Interviewer: The target is a DUF1902 domain-containing protein from Taylorella, possibly just one domain of it: MLGYRIGLPFWKSFAKLGIPLSLRIIIKHDEEANVYYATSPDLKSLIVESDTIENLLKEIELVIEDLLEVFIAKAHTIANPKIMFPSKSISI

The starting design is an 86-residue minibinder: NNLNEPRPLLTKEEIKARRKLIERLEKIFGPGNVVVELDIIFFGKAVDELKIIMFYYGKEGPEEFERIVREFFEKHPELEYEIRIN

In silico complex, binder last:
């Protein structure tokens, strides 16, 4: 699926119009500090750090959720689930 | 048809499984040699697509790295992935 890259001009306006967006997140291990961290080539302000991969992935999800709420204005009290699409493609 | 149910980016089981994969790869190949990229497509606030790109930067054993990654994703056929050897 093609999406309009977050961080390009007018990406917030396209998000409000329902245009699909894309985001890349790079996860690395800092051996000296013994932490895992995540950055984004698309958003320089996205920096997440944790002592475990498990917590890092959870924090990434929260940061993305907060980012999208601020920019899409869906936070004006519509009881909108944070992830609307079903994940019913579960392996059985 | 349950299109209204929330879907987290990753389930608890997916998080645990990926933690084990990353830890195993780092133990074998060194933590500085393994990088993971998540390529995510959103509709509004919802994740529509996720692709996982496993990067290997080590000098030794790229075939072994590829084999371990493929073995993991064979158990998770719902996940889209790619392997890149640098």
């Amino acid at each position: 699926m093609l999406g309009y890259r977050i961080g390009l001009p007018f990406w917030k306006s396209f998000a409000k119009l329902g245009i699909p967006l894309s985001l890349r997140i790079i996860i690395k291990h800092d051996e000296e500090a013994n932490v895992y961290y995540a950055t984004s080539p698309d958003l320089k302000s996205l920096i997440v750090e944790s002592d475990t991969i498990e917590n890092l992935l959870k924090e990434i999800e929260l940061v993305i959720e907060d980012l999208l709420e601020v920019f899409i204005a869906k936070a004006h009290t519509i009881a909108n689930p944070k992830i609307m699409f079903p994940s019913k493609s579960i392996s059985i | 048809n349950n299109l209204n149910e929330p879907r987290p980016l990753l389930t608890k089981e997916e998080i645990k499984a990926r933690r084990k994969l990353i830890e195993r790869l780092e133990k074998i190949f060194g933590p500085g040699n393994v990088v993971v990229e998540l390529d995510i497509i959103f509709f509004g606030k919802a994740v529509d697509e996720l692709k996982i790109i496993m990067f290997y930067y080590g000098k030794e054993g790229p075939e072994e790295f590829e084999r371990i990654v493929r073995e993991f994703f064979e158990k998770h056929p719902e996940l889209e992935y790619e392997i890149r050897i640098n």

How does it sit on the target?

Designer: Every structure and binding effect here is computed, and none is measured. The binder's first strand pairs with a target strand, its Val36, Leu38, Ile40 and Phe42 making backbone hydrogen bonds to target Ile27, Ile25, Leu23 and Leu21, respectively. The Phe42 ring reaches across to Ile64 and Leu68 on a target helix. The binder's first helix lies against target Ile53, Glu54 and Leu57, and the loop before it meets target Glu61.

Interviewer: The first step is R19S, in the binder's first helix. What happens?

Designer: It scores above the start and becomes the parent sequence, the one the next mutations build on. Arg19 rests against target Ile53, whereas serine touches both Ile53 and Glu54, and the pose shifts. A smaller side chain may let the helices settle together more comfortably.

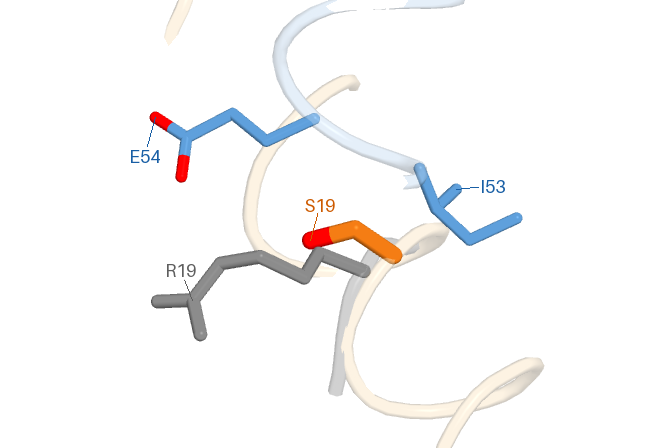
R19S beside target Ile53 and Glu54, with the old side chain gray, the new one orange and target residues blue. Throughout, dashed lines are the polar contacts of just the one model drawn; some don't hold up in repeat predictions, and the text doesn't count them.

Interviewer: What about I40M/F43M, on the first strand?

Designer: The pair scores far below the parent sequence. Met40 keeps the backbone bond to target Leu23 and adds contact with Ile64, while Met43 meets target Pro20 as phenylalanine does. However, the binder moves, and its Glu49 stops packing against target Met1. Losing a branched, strand-favoring isoleucine could matter, but this step cannot separate the mutations.

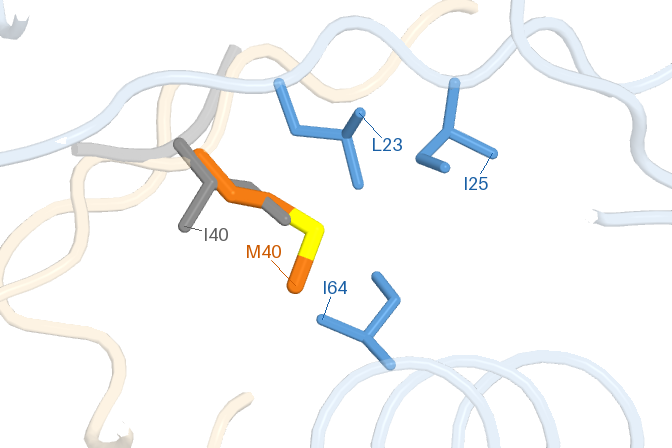
I40M with target Leu23, Ile25 and Ile64.

Interviewer: And F42Y, on the same strand?

Designer: That scores far below the parent sequence. Phe42 sits among target Ile6, Leu21, Leu23, Ile64 and Leu68, and with tyrosine the binder cannot be placed reliably. The likely cost is burying a hydroxyl in a hydrophobic pocket.

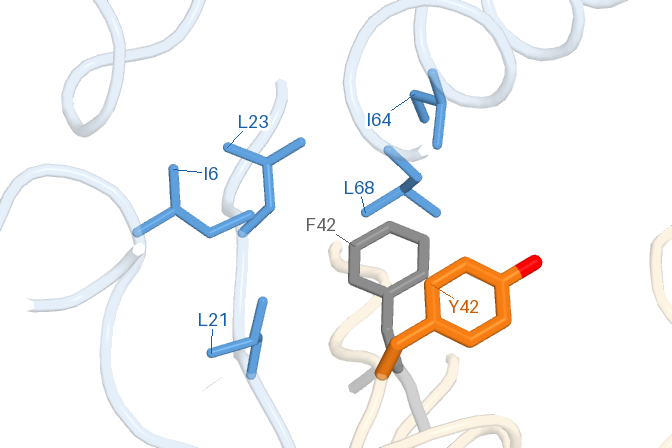
F42Y laid onto the parent pose, among target Ile6, Leu21, Leu23, Ile64 and Leu68.

Interviewer: How does V36E/E37M fare, earlier in that strand?

Designer: It falls far below the parent sequence. Binder position 36 loses its backbone bond to target Ile27, and position 37 loses its packing against target Ile26. The pose changes, and binder Phe42, Phe43 and Glu49 also shed contacts. The strand pairing seems disturbed, though either mutation could be responsible.

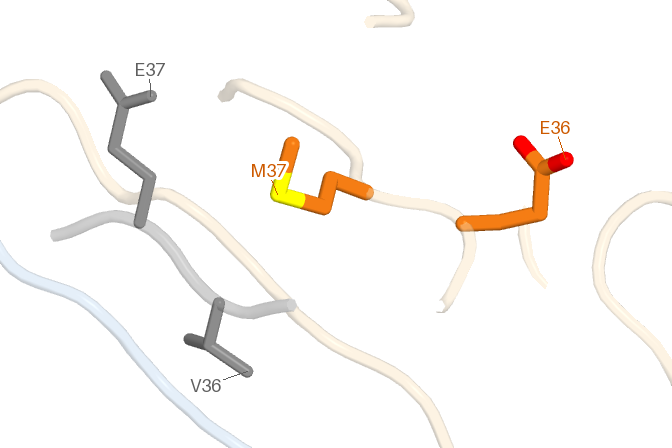
V36E/E37M, with the old binder laid onto the new pose.

Interviewer: What does I41F do?

Designer: It scores about level, so the parent sequence stands. This strand position trades target Met1 for Ser22 while keeping Leu2. Elsewhere, binder Ile40 gains target Ile64, but binder Phe42 and Glu49 lose packing on target Leu23 and Met1. The ring appears to rearrange contacts without net benefit.

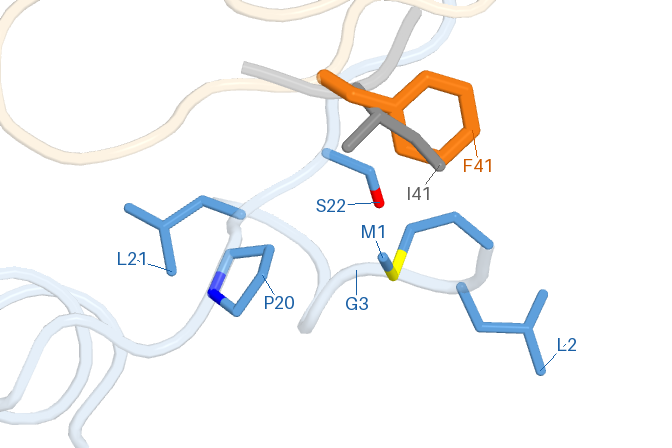
I41F near target Met1, Leu2 and Ser22.

Interviewer: And I15L/F42Q, in the first helix and first strand?

Designer: Together they score far below the parent sequence. Ile15 ordinarily lies against target Glu54, Leu57 and Lys58, but this variant has no dependable pose. I suspect the polar glutamine in the Phe42 pocket, given the tyrosine result, although I15L may contribute.

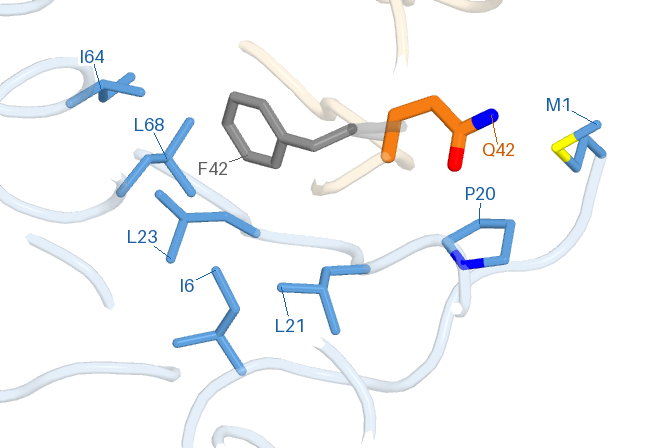
F42Q laid onto the parent pose, near target Ile6, Leu21, Leu23, Ile64 and Leu68.

Interviewer: What comes of K45G/V47I, in a loop and the second strand?

Designer: This scores above the parent sequence, and both mutations carry forward. Val47 has no consistent partner, while the longer isoleucine reaches target Ile64 and Leu68. Binder Ile40 also gains Ile64. Position 45 only grazes the target, at Leu68 and Glu69 before and at Leu68, Phe71 and Ile72 afterward. Broader hydrophobic packing is a plausible reason, but glycine may also ease the turn.

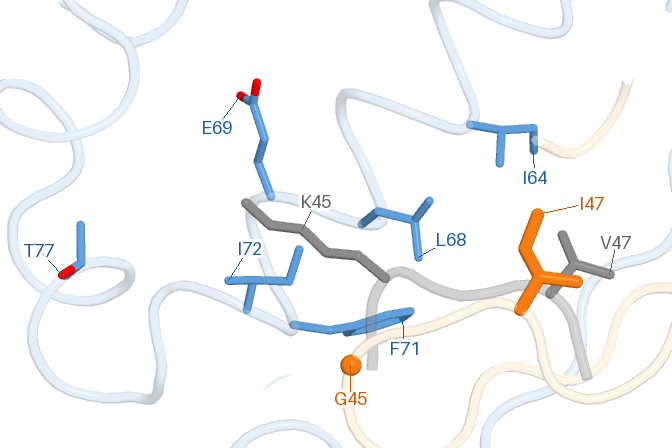
K45G/V47I with target Ile64, Leu68, Glu69, Phe71 and Ile72.

Interviewer: Back in the first helix, what about R18L?

Designer: It scores above the parent sequence and replaces it. Arginine merely brushes target Leu57, whereas leucine packs against it, and binder Phe43 picks up target Met1. A helix-friendly, nonpolar side chain probably suits that leucine better than a charged one does.

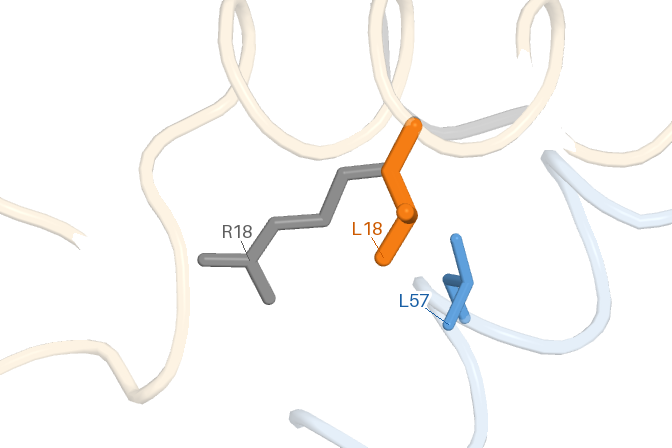
R18L beside target Leu57.

Interviewer: And P8I, in the loop before that helix?

Designer: It scores about the same and is not kept. Proline skims target Glu61, and isoleucine skims Glu61 and Glu65. Binder Leu9 gains packing against target Glu61 and Ile64, with no evident benefit.

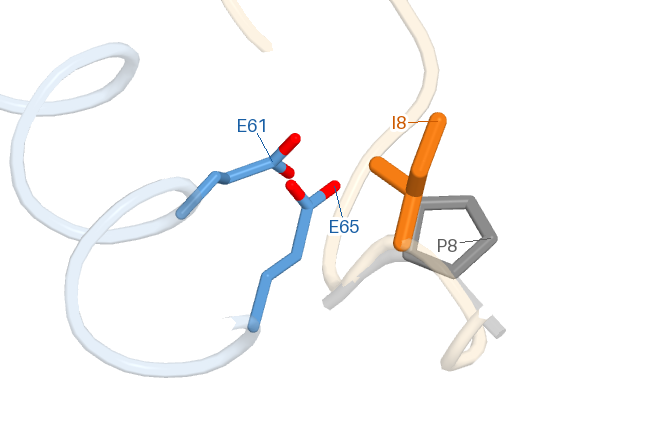
P8I near target Glu61 and Glu65.

Interviewer: How does S19A compare?

Designer: The two score roughly alike, and serine stays. Both touch target Ile53 and Glu54, which suggests that small size matters more here than the hydroxyl.

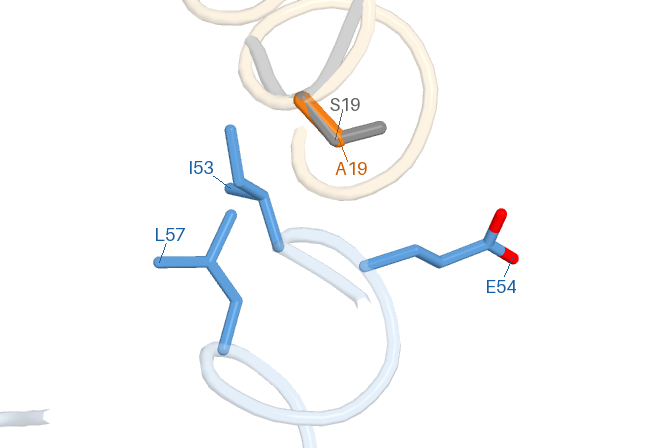
S19A with target Ile53, Glu54 and Leu57.

Interviewer: What about F43D, on the first strand?

Designer: It scores on a par with the parent sequence, which is retained. Aspartate keeps the contact with target Pro20 and gives up Met1. Unlike its neighbor at binder position 42, this ring appears dispensable.

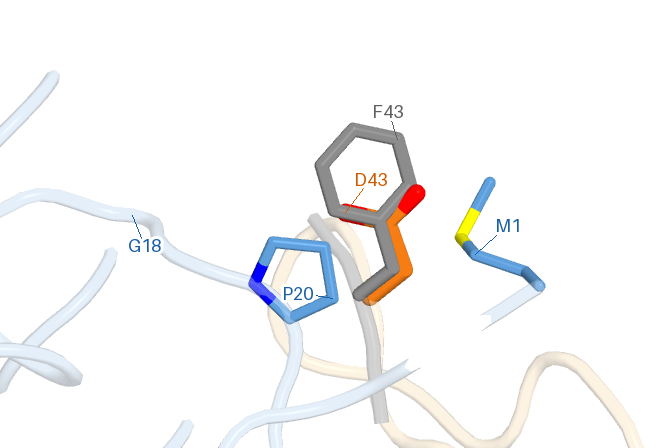
F43D near target Met1, Gly18 and Pro20.

Interviewer: And L38E/I40K, in the middle of that strand?

Designer: That variant scores far below the parent sequence. Besides their backbone bonds, Leu38 and Ile40 pack against target Ile27 and Ile64, respectively. With both charged, no trustworthy pose emerges. Burying charges against this nonpolar surface is probably costly, though each mutation's share is unknown.

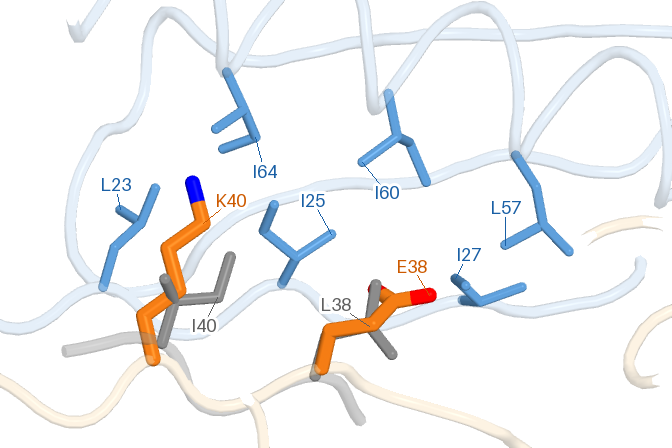
L38E/I40K laid onto the parent pose, with target Leu23, Ile25, Ile27, Leu57, Ile60 and Ile64.

Interviewer: What happens with L10F/I22V, in the early loop and first helix?

Designer: It scores about even, and neither mutation is kept. Phe10 preserves the hydrogen bond to target Glu61, which uses the binder's backbone, and the shorter Val22 still reaches target Ile53. Binder Glu23 and Val36 gain packing on target Ile53 and Ile27, while binder Leu9 loses its bond to Glu61. These changes may cancel.

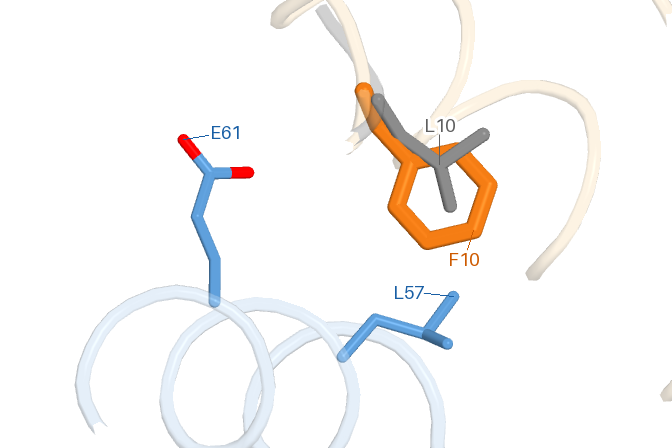
L10F beside target Leu57 and Glu61.

Interviewer: How about F43Y?

Designer: Tyrosine scores about level with phenylalanine, which stays. Both rings lie against target Met1 and Pro20. The hydroxyl that is so costly at binder position 42 is tolerated here, presumably because this site is less enclosed.

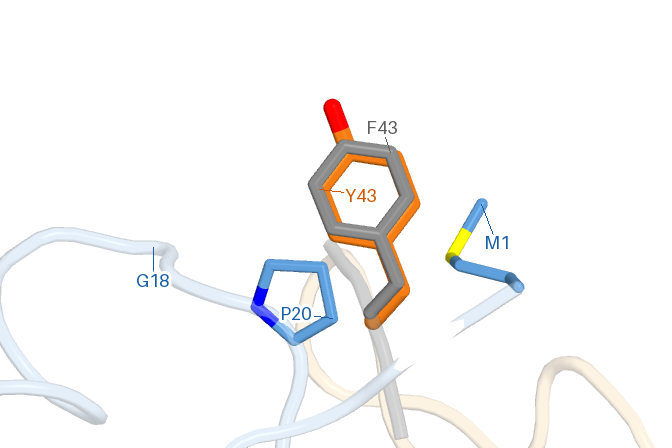
F43Y with target Met1, Gly18 and Pro20.

Interviewer: And L9M/V35I, in the early loop and first strand?

Designer: The pair scores much like the parent sequence and is set aside. Met9 keeps the backbone bond to target Glu61 and adds packing on Ile60, while Ile35 meets target Lys28 just as valine does. An added contact need not improve predicted binding.

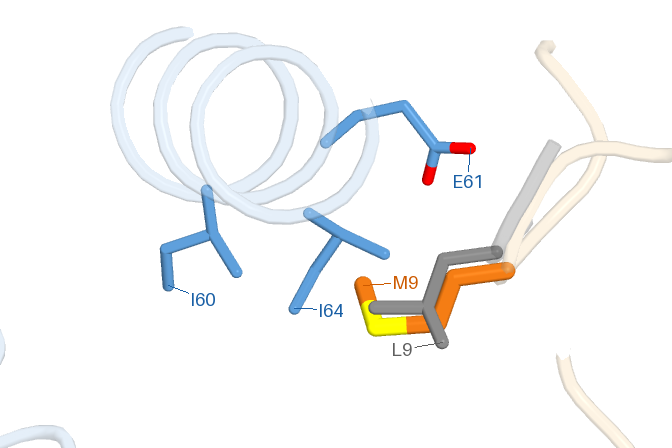
L9M near target Ile60, Glu61 and Ile64.

Interviewer: What does K16H/F42W give?

Designer: It scores below the parent sequence. In the first helix, His16 forms a hydrogen bond to target Glu54, which lysine hardly reaches. Trp42 keeps the backbone bond and most of the pocket but loses target Ile72, which Phe42 now touches, and binder Ile41 loses target Ser22. Tryptophan may be suitably hydrophobic yet too bulky, although its effect is not isolated.

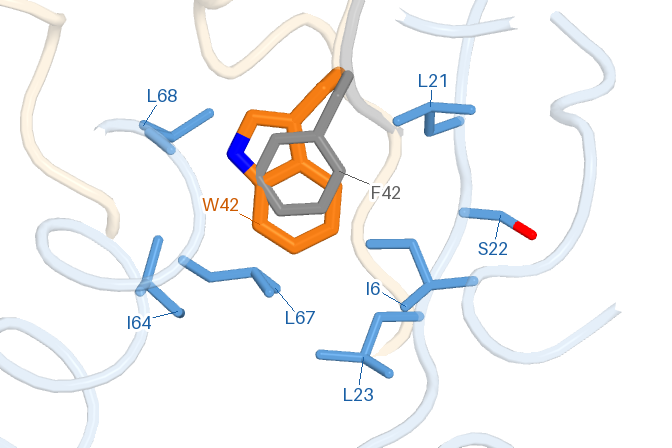
F42W among target Ile6, Leu21, Ser22, Leu23, Ile64, Leu67 and Leu68.

Interviewer: What about G32N, in the loop before the first strand?

Designer: It scores essentially the same, so glycine remains. Asparagine turns a glancing contact with target Glu31 into a hydrogen bond. Such a bond may gain little where water can serve as the partner.

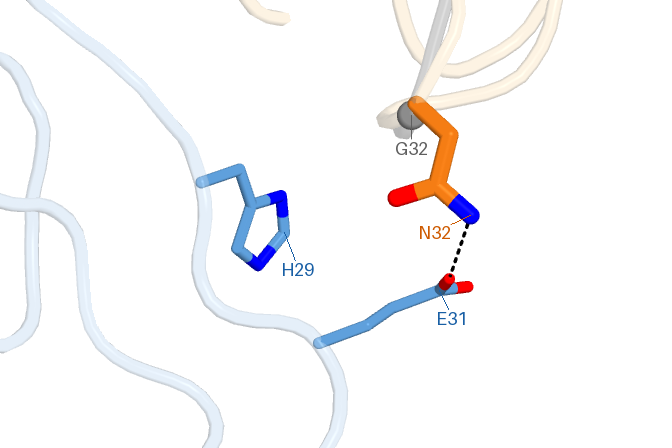
G32N beside target His29 and Glu31.

Interviewer: And E49D, on the second strand?

Designer: This scores close to the parent sequence and is not adopted. The shorter aspartate loses the hydrogen bond to the backbone of target Met1. Binder Asp48 gains contact with Met1, and binder Phe42 loses target Ile72. That Ile72 contact alone is therefore unlikely to explain the tryptophan result.

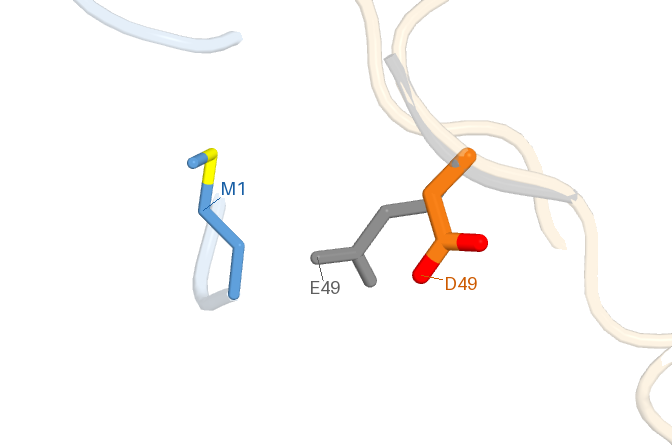
E49D with target Met1.

Interviewer: Which design is best overall?

Designer: The one carrying R18L/S at the helix pair described above, together with the loop and second-strand changes: in full, R18L/R19S/K45G/V47I. It scores far above the start, with a confidently predicted interface. Its sequence is: NNLNEPRPLLTKEEIKALSKLIERLEKIFGPGNVVVELDIIFFGGAIDELKIIMFYYGKEGPEEFERIVREFFEKHPELEYEIRIN

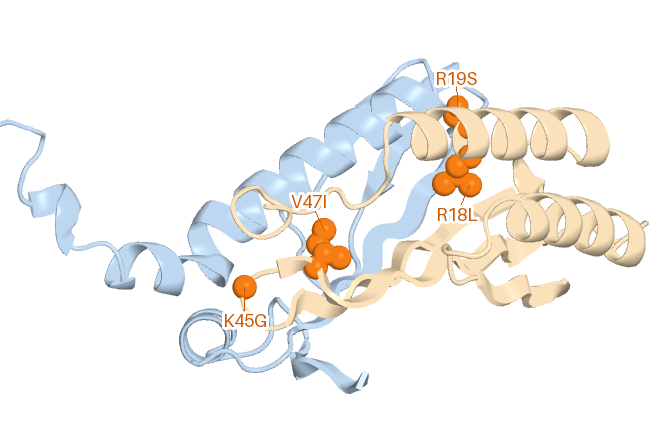
The final complex, with the target pale blue, the binder pale orange and side chains that differ from the start as orange spheres.

Interviewer: So what does this target want from a binder?

Designer: The predictions favor a strand paired along target Leu21 to Ile27, with nonpolar side chains at binder positions 36, 38, 40 and 42. Phenylalanine fares best of the residues tried in the pocket at 42. Against the target helix, they favor leucine at binder position 18, a small residue at 19, and Ile47 together with Gly45. Binder positions 41, 43 and 49 and the early loop tolerate the changes tried, and added hydrogen bonds at the rim bring no clear predicted gain. What they disfavor is polarity at 42, probably extra bulk there, and the paired strand mutations that put charge at 36, 38 or 40 or replace Ile40 with methionine.